The target is arsenate reductase from Alphaproteobacteria.

Target sequence: MINIYGLKNCDSCRKAIKWLNDNNHSYEFFDFKKNSITKDKIKEWLKVHGIDKILNKKSTTWRQLDQNLRDNYESDALTILENFPTLIKRPFWEINSKTLKTLEPGFLDEQKKYLEELKK

Starting binder sequence: NNYYQKYYYNKYKKIIIKLNRIIQKLTDLDQAQGAGGEAGRRRRRMRRRVRRRIRRASRLQRRFQ

Computed backbone of the complex, before any changes:
């Protein structure tokens, strides 16, 4: 079971959903603005990928953060992502309710290849 | 390194986070309702006030790094 987290108005998320449908993958979509992410789940995501693979520094949310928060993002990763989930790179993936190191956030050829291999 | 230093550093961090959440909420409303008009002007004034409070809290936090 594929879980995909993101925002409905995000281009990468829309492309991922279209691709999943076109390739007959079963999935569930979770909108960051409508669904709270538990602290325990964010801890798991950080443990598996690390903050640098998860953090979206290209977002307006990042640019609006106070400089002290930005300067200390590594040590404050859990607190920052809990309070500002739009900083999480999207789409974010889980397989059977667990994120995998081999399935990093985003929607590039790497993710497509891995998801196709799961069908086998 | 002492308890006093850590206590106030974390206190100001929590204040800064709360104030940044207000900035995010005001930005989200501009995106949903448009940034113009009287409502947009009110939100811009509020953002300026909140950012001044953030700057003050940030200066205080740096004292306790």
């Amino acid at each position: 079971m594929i879980n995909i987290y993101g925002l409905k108005n995000c281009d990468s998320c829309r492309k991922a959903i279209k691709w999943l449908n076109d390739n007959n993958h079963s999935y569930e979509f979770f909108d960051f603005k409508k669904n709270s992410i538990t602290k325990d789940k964010i801890k798991e995501w950080l443990k598996v990928h690390g903050i640098d693979k998860i953090l979206n520094k290209k977002s307006t949310t990042w640019r609006q953060l106070d400089q002290n928060l930005r300067d200390n993002y590594e040590s404050d990763a859990l607190t920052i992502l809990e309070n500002f989930p739009t900083l999480i790179k999207r789409p974010f993936w889980e397989i059977n309710s667990k994120t995998l190191k081999t399935l990093e956030p985003g929607f590039l050829d790497e993710q497509k290849k891995y998801l196709e291999e799961l069908k086998k | 390194n002492n308890y006093y230093q850590k206590y106030y550093y974390n206190k100001y961090k929590k204040i800064i986070i709360k104030l940044n959440r207000i900035i995010q909420k005001l930005t989200d409303l501009d995106q949903a309702q448009g940034a113009g008009g009287e409502a947009g002007r009110r939100r811009r004034r509020m953002r300026r006030r909140v950012r001044r409070r953030i700057r003050r809290a940030s200066r205080l936090q740096r004292r306790f790094q």

All structures and binding changes described here are computed predictions, not measurements.

The first step makes two edits to the binder, Arg21Phe in helix 1 and Arg62Ala in helix 2. Predicted affinity for the target is greatly reduced. Arg21 hydrogen-bonds to the target's Asn83 and packs against both that residue and Phe84, while Arg62 only grazes the target's Asn68. A phenyl ring cannot supply the hydrogen bond, but the variant has no reliable placement on the target, and neither edit can be singled out. The starting design remains the running best.

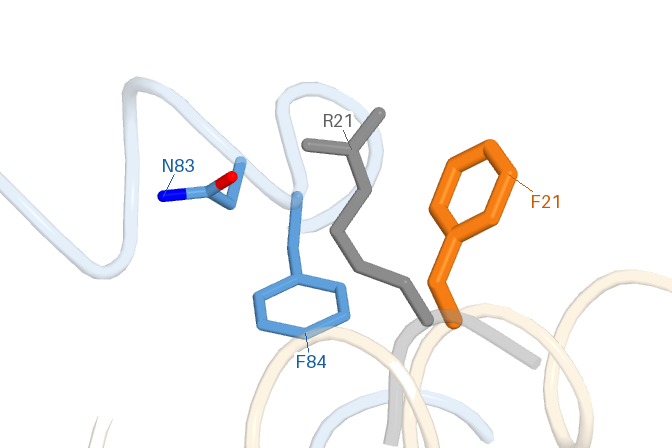
Arg21Phe beside the target's Asn83 and Phe84, with the old side chain in gray, the new one in orange and target residues in blue. In every panel, a dashed line is a polar contact in that particular model; the text goes by what most predictions agree on, which may be fewer bonds.

Carrying Ile17Phe and Thr27Gln, both in helix 1, the binder is expected to attach much less firmly. Ile17 rests against the target's Leu69, Asn83 and Phe84, and Thr27 both packs against and hydrogen-bonds to the target's Gln64. Both replacements are larger and may crowd these sites, although the complex is too uncertain to show it.

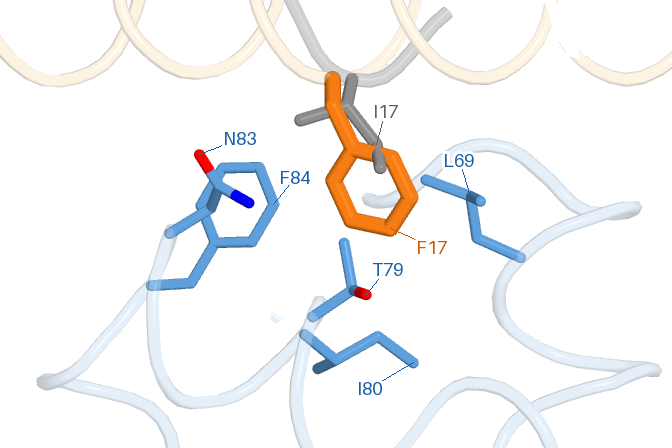
Ile17Phe among the target's Leu69, Asn83 and Phe84.

Under the helix 2 edits Ile54Tyr and Gln61Ser, the modelled interaction is strongly disfavoured. Ile54 lies against the target's loop residue Asp66, and Gln61 hydrogen-bonds to the target's Asn68. Tyrosine may be too bulky for the first role, or serine too short for the second. No dependable binding arrangement emerges.

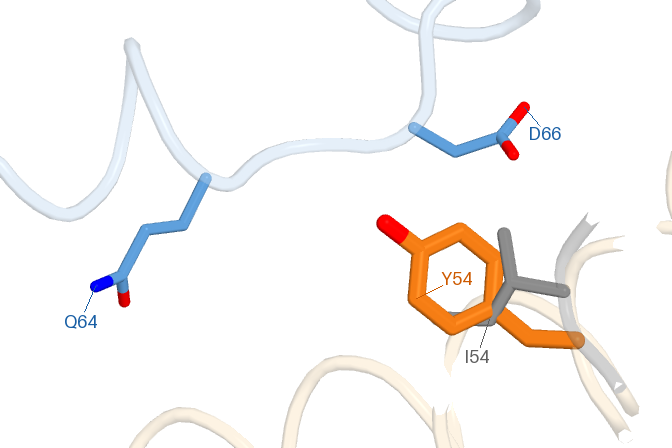
Ile54Tyr near the target's Gln64 and Asp66.

The sequence containing Lys13Val and Ile23Phe, both in helix 1, is predicted to bind far more loosely. Lys13 forms a salt bridge with the target's Asp76, and Ile23 packs against the target's Gln64. Valine offers a carboxylate neither a charge nor a hydrogen bond, which is one possible cost. The variant's position is unresolved, however, and the added ring could also contribute.

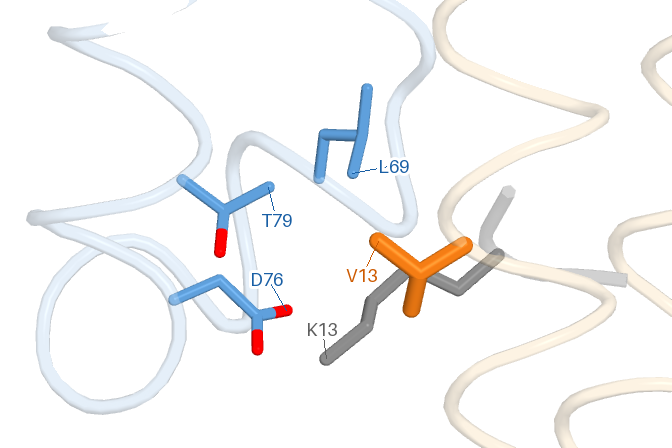
Lys13Val with the target's Leu69, Asp76 and Thr79.

After Gln31Glu in helix 1 and Gln61Asn in helix 2, computed affinity is reduced. The binder's Gln31 has no persistent partner on the target. At position 61, asparagine keeps the amide but is one methylene shorter, perhaps too short to reach the target's Asn68. With both edits present and the docking uncertain, this remains a conjecture.

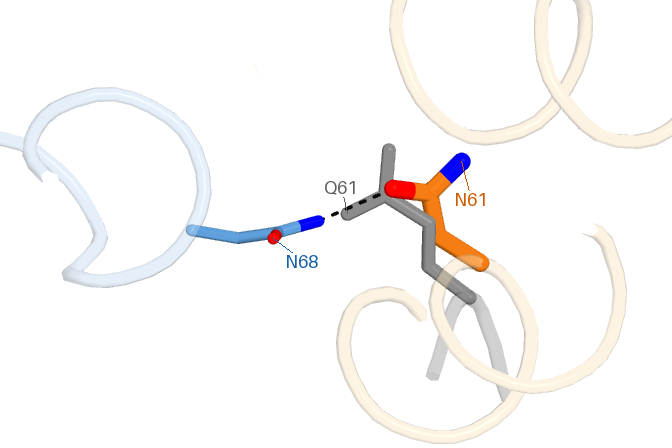
Gln61Asn beside the target's Asn68.

With Arg62Leu alone, the binder is expected to attach less firmly. Leucine packs against the target's Asn68, which arginine only brushes, so closer contact is not enough. A long polar side chain may be a better neighbour for this amide than a hydrocarbon is.

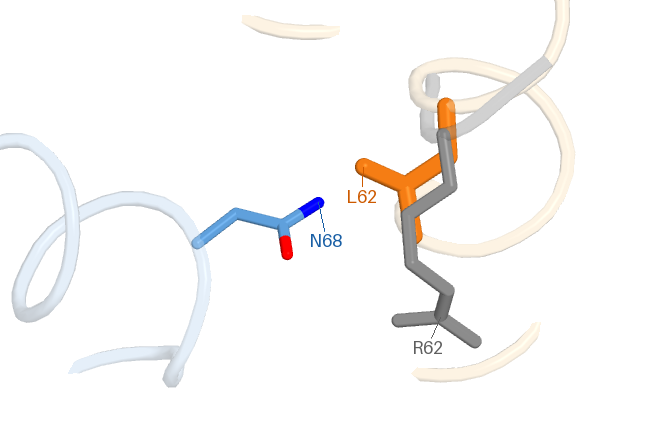
Arg62Leu beside the target's Asn68.

In the variant with Asn20Phe and Ser58Asn, one edit in each helix, predicted interaction is strongly disfavoured. Asn20 hydrogen-bonds to the target's backbone at Gln64 and Asp66 and packs against its Leu65 and Phe84. Ser58 hydrogen-bonds to the target's Asp66 and, through its own backbone, to Asn68. Both sites may lack room for a larger residue, but the model cannot place this variant with confidence.

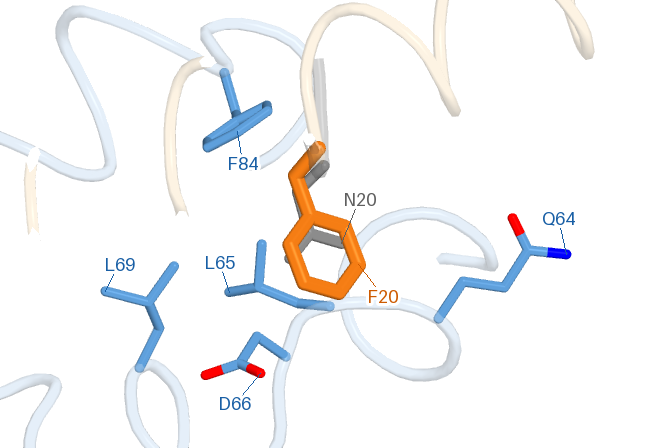
Asn20Phe among the target's Gln64, Leu65, Asp66 and Phe84.

The sequence containing Asp28Gly, in helix 1, binds far more loosely in the model. Asp28 forms a salt bridge with Lys33 in a target loop. Glycine removes the carboxylate, and no well-defined complex remains. Since this is the only edit, it suggests that the charge pair helps to hold the binder in place.

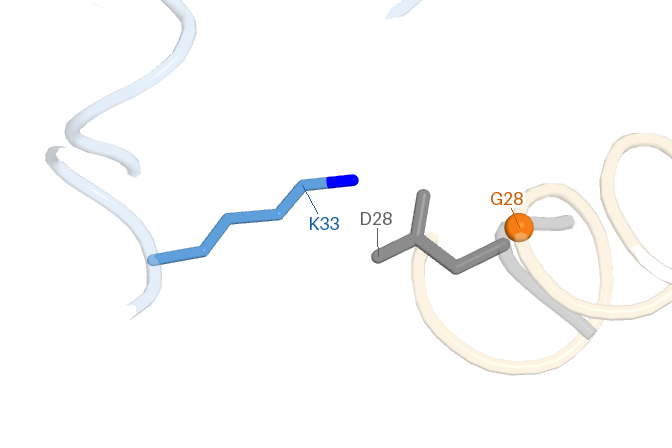
Asp28Gly opposite the target's Lys33.

Predicted affinity after Arg21Glu is greatly reduced, and the binder's placement again becomes unreliable. Glutamate reverses the charge, shortens the side chain and replaces hydrogen-bond donors with acceptors. The site at the target's Asn83 and Phe84 plausibly prefers a long, positively charged donor.

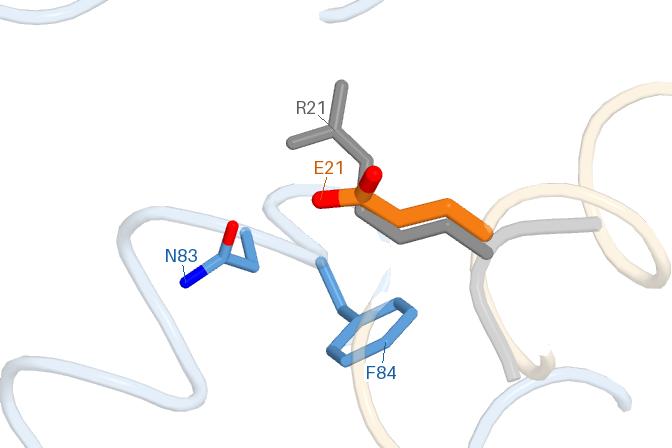
Arg21Glu beside the target's Asn83 and Phe84.

Carrying Arg62Ser, the binder is expected to attach less firmly. Arginine's faint contact with the target's Asn68 hardly accounts for this, and the variant yields no trustworthy arrangement to inspect. Taken with the leucine result, it suggests that polarity alone is insufficient and that length or charge matters.

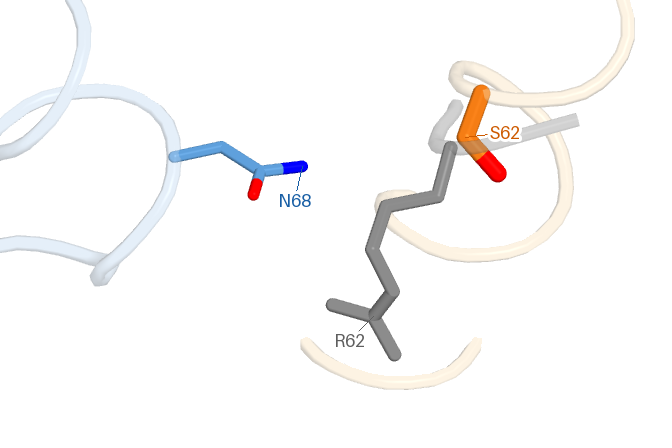
Arg62Ser near the target's Asn68.

Under Ile17Met and Ile54Asn, the computed interaction is strongly disfavoured. Methionine puts a flexible chain where a branched one meets the target's Leu69, Asn83 and Phe84, and asparagine puts an amide where a hydrocarbon meets its Asp66. Either could loosen the packing, but the new contacts cannot be established. No edit has yet been carried forward.

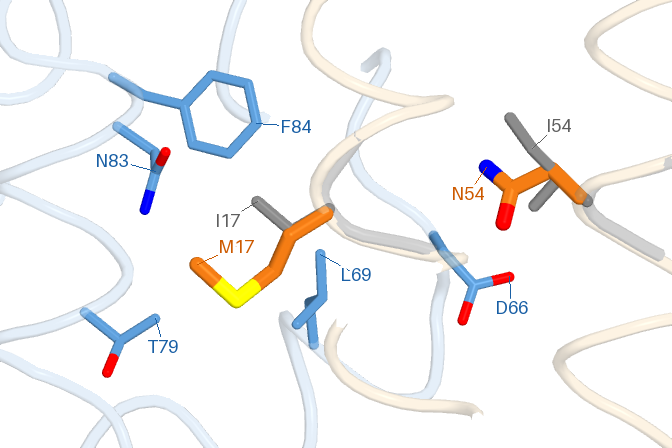
Ile17Met and Ile54Asn laid onto the earlier design's pose, with the target's Asp66, Leu69, Asn83 and Phe84.

The sequence containing Asp28Glu is predicted to bind more tightly. The salt bridge with the target's Lys33 persists, now made by a side chain one methylene longer. Elsewhere, the binder's Gln24 gains a hydrogen bond to the target's Thr86, while Arg21 stops packing against the target's Asn83. The extra reach may let helix 1 settle a little differently without giving up the charge pair, and glutamate also generally suits helices better than aspartate. This variant becomes the running best.

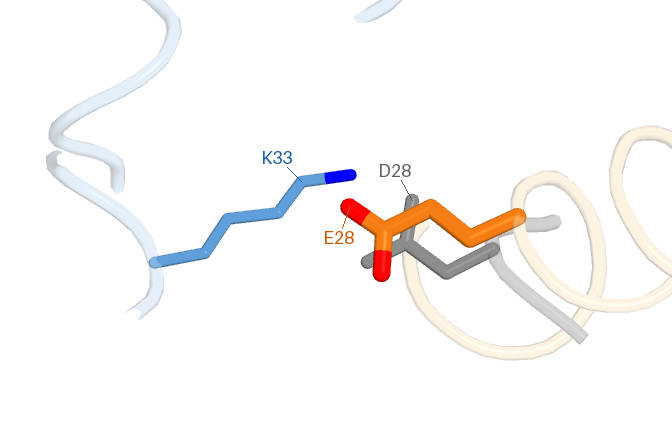
Asp28Glu opposite the target's Lys33.

After Asn20Gly, made on the Glu28 design, modelled affinity is greatly reduced. The hydrogen bonds to the target's backbone at Gln64 and Asp66 disappear, as does the packing against its Leu65, leaving only a light touch on Phe84. In this setting, nothing appears to make up for the missing side chain. The edit is set aside.

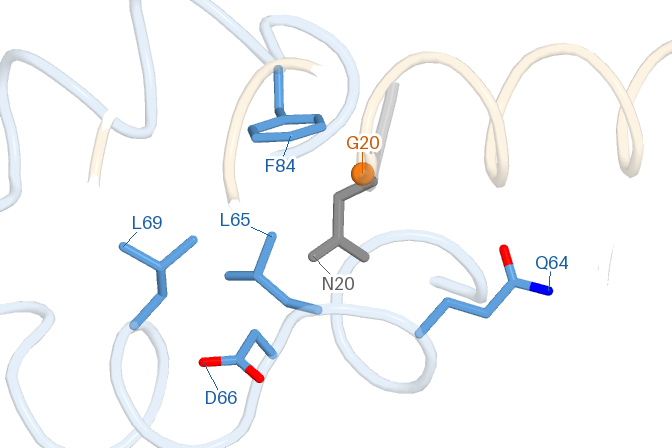
Asn20Gly among the target's Gln64, Leu65, Asp66 and Phe84.

With Lys13Arg and Arg62Gln, the binder is expected to attach much less firmly. Arg13 retains lysine's packing and salt bridge with the target's Asp76. Arg62 hydrogen-bonds to the target's Asn68 in the running best, whereas Gln62 scarcely reaches it. That lost bond is the visible difference, although the step does not separate the two edits, and neither is kept.

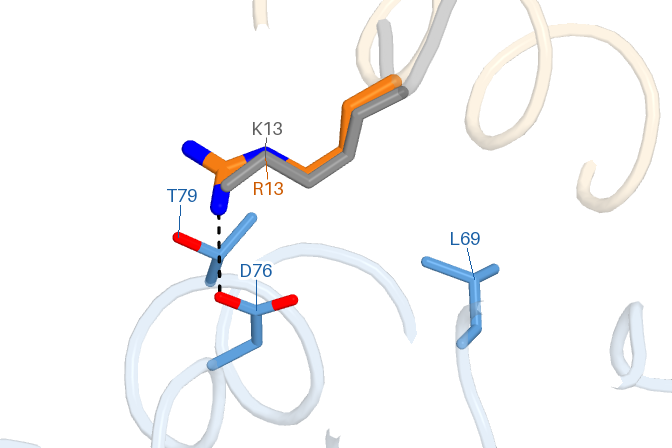
Lys13Arg with the target's Leu69, Asp76 and Thr79.

Under Tyr9His in helix 1 and Arg51Met in helix 2, predicted interaction is strongly disfavoured. In the running best, Tyr9 skims the target's Asn72 and Asp76, and Arg51 skims its Gln64. Neither replacement holds a lasting contact, and the binder's Thr27 also loses its packing against Gln64. These modest changes do not fully explain so large a drop. Both edits are discarded.

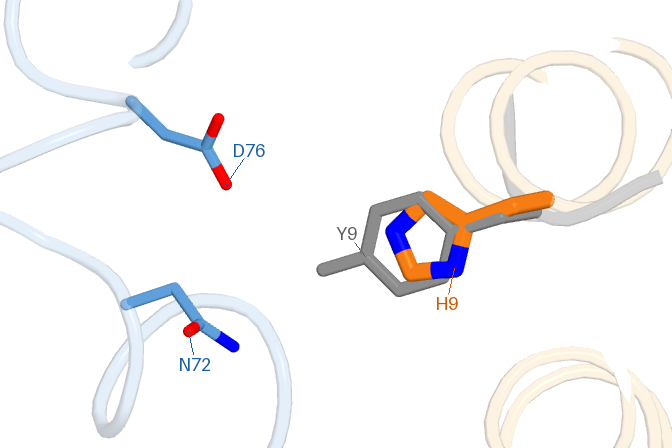
Tyr9His near the target's Asn72 and Asp76.

The sequence containing Lys13Gln is computed to bind far more loosely. Lysine's salt bridge and packing with the target's Asp76 give way to a hydrogen bond from a neutral amide. In this design, that appears to be a poor exchange for the charge pair, and the running best still carries only Asp28Glu.

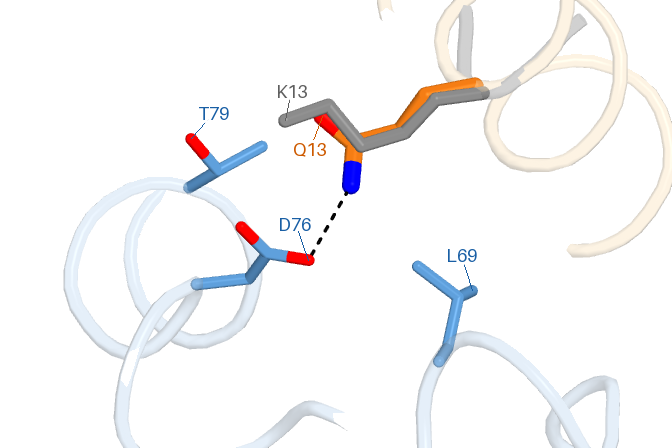
Lys13Gln with the target's Leu69, Asp76 and Thr79.

Predicted affinity after Asn20Gly together with Arg21Lys is improved. Gly20 again makes only slight contact with the target's Phe84. Next to it, however, Lys21 hydrogen-bonds to the target's Asn83 and packs against Asn83 and Phe84, where Arg21 in the running best meets only Phe84.

Because Asn20Gly alone lowers predicted affinity sharply, lysine makes the difference when glycine is present. Its slimmer tip may fit better against Asn83, perhaps helped by the space glycine frees. Arg21Lys is not tested alone, so whether glycine contributes is unknown. Both edits join Asp28Glu in the running best.

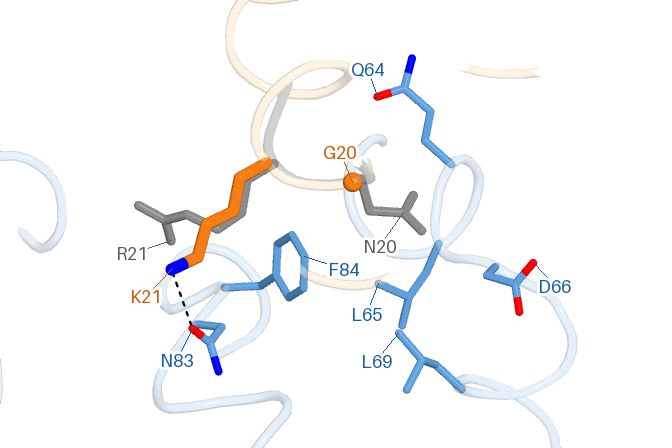
Asn20Gly and Arg21Lys with the target's Gln64, Asp66, Asn83 and Phe84.

Carrying Lys13Gln and Gln31Glu, the binder is expected to attach more firmly. Gln13 keeps lysine's packing against the target's Leu69 and replaces the salt bridge to its Asp76 with a hydrogen bond. The binder's Tyr9 now hydrogen-bonds to Asp76 as well, so two neutral donors may together compensate for the lost charge. Glu31, like the glutamine it replaces, has no consistent contact with the target.

The earlier Lys13Gln variant lacks Gly20, Lys21 and Glu31, so the contrasting outcomes show a dependence on context, and neither edit here can take sole credit. Both are carried into the running best.

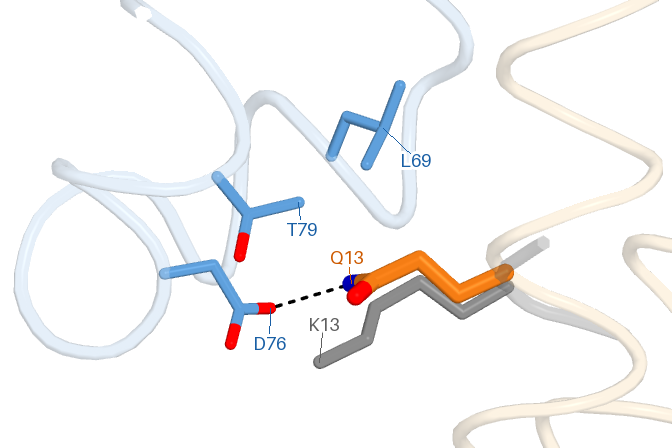
Lys13Gln with the target's Leu69, Asp76 and Thr79.

Under Gln13Phe and Lys21Arg, the modelled interaction is strongly disfavoured. Arg21 makes the same contacts as lysine with the target's Asn83 and Phe84. Phe13 packs against the target's Leu69, Asp76 and Thr79, but Asp76 loses its hydrogen bonds from both position 13 and the binder's Tyr9. Covering a carboxylate with a ring while removing its partners is a likely cost, though the return to arginine may also matter. Neither edit is kept.

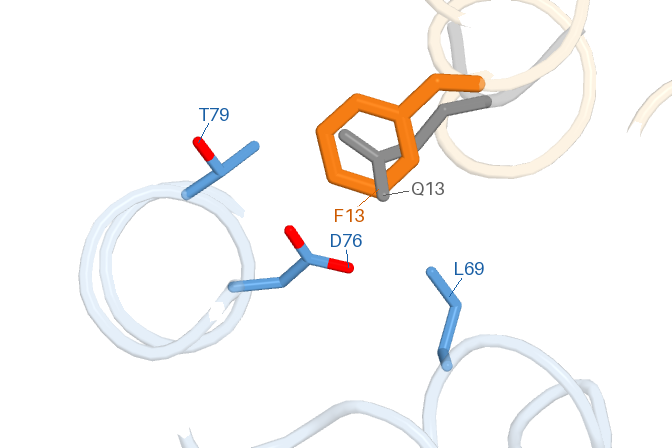
Gln13Phe with the target's Leu69, Asp76 and Thr79.

The best design overall therefore carries Lys13Gln, Asn20Gly, Arg21Lys, Asp28Glu and Gln31Glu. It is predicted to bind far more tightly than the starting design, through a confidently modelled interface.

Final binder sequence: NNYYQKYYYNKYQKIIIKLGKIIQKLTELDEAQGAGGEAGRRRRRMRRRVRRRIRRASRLQRRFQ

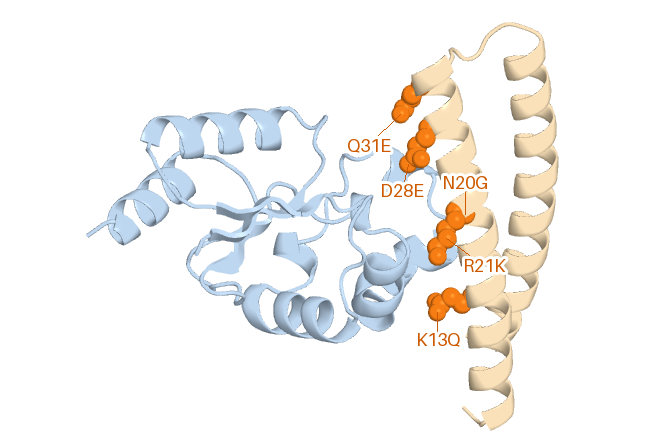
The whole final complex, with the target in pale blue, the binder in pale orange and side chains that differ from the start as orange spheres.

For this target, the predictions favour a small hydrophobic patch surrounded by well-matched polar contacts. In binder helix 1, Ile16 covers the target's Asp66 and Leu69, and Ile17 its Leu69, Asn83 and Phe84. Position 28 needs an acid for the target's Lys33, preferably glutamate. Position 21 suits a long, positive donor for the target's Asn83 and Phe84, with lysine favoured beside Gly20. The target's Asp76 wants polar partners: a salt bridge from Lys13 or, in the final context, hydrogen bonds from Gln13 and Tyr9. The binder's Gln24 bonds to the target's Thr61 and Thr86, while Ile23 and Thr27 meet its Gln64.

In binder helix 2, Ile54 packs against the target's Asp66, small polar Ser58 bonds to Asp66 and Asn68, and Gln61 and Arg62 also bond to Asn68. Arginine is favoured over leucine or serine at position 62.

The predictions argue against removing the acid at binder position 28, placing an acid at 21, or introducing Gly20 or Gln13 without the accompanying edits. Every variant that adds phenylalanine or tyrosine also fares much worse, although each carries a second edit. Added bulk is thus a doubtful route to higher predicted affinity here, and a side chain is best judged together with its neighbours.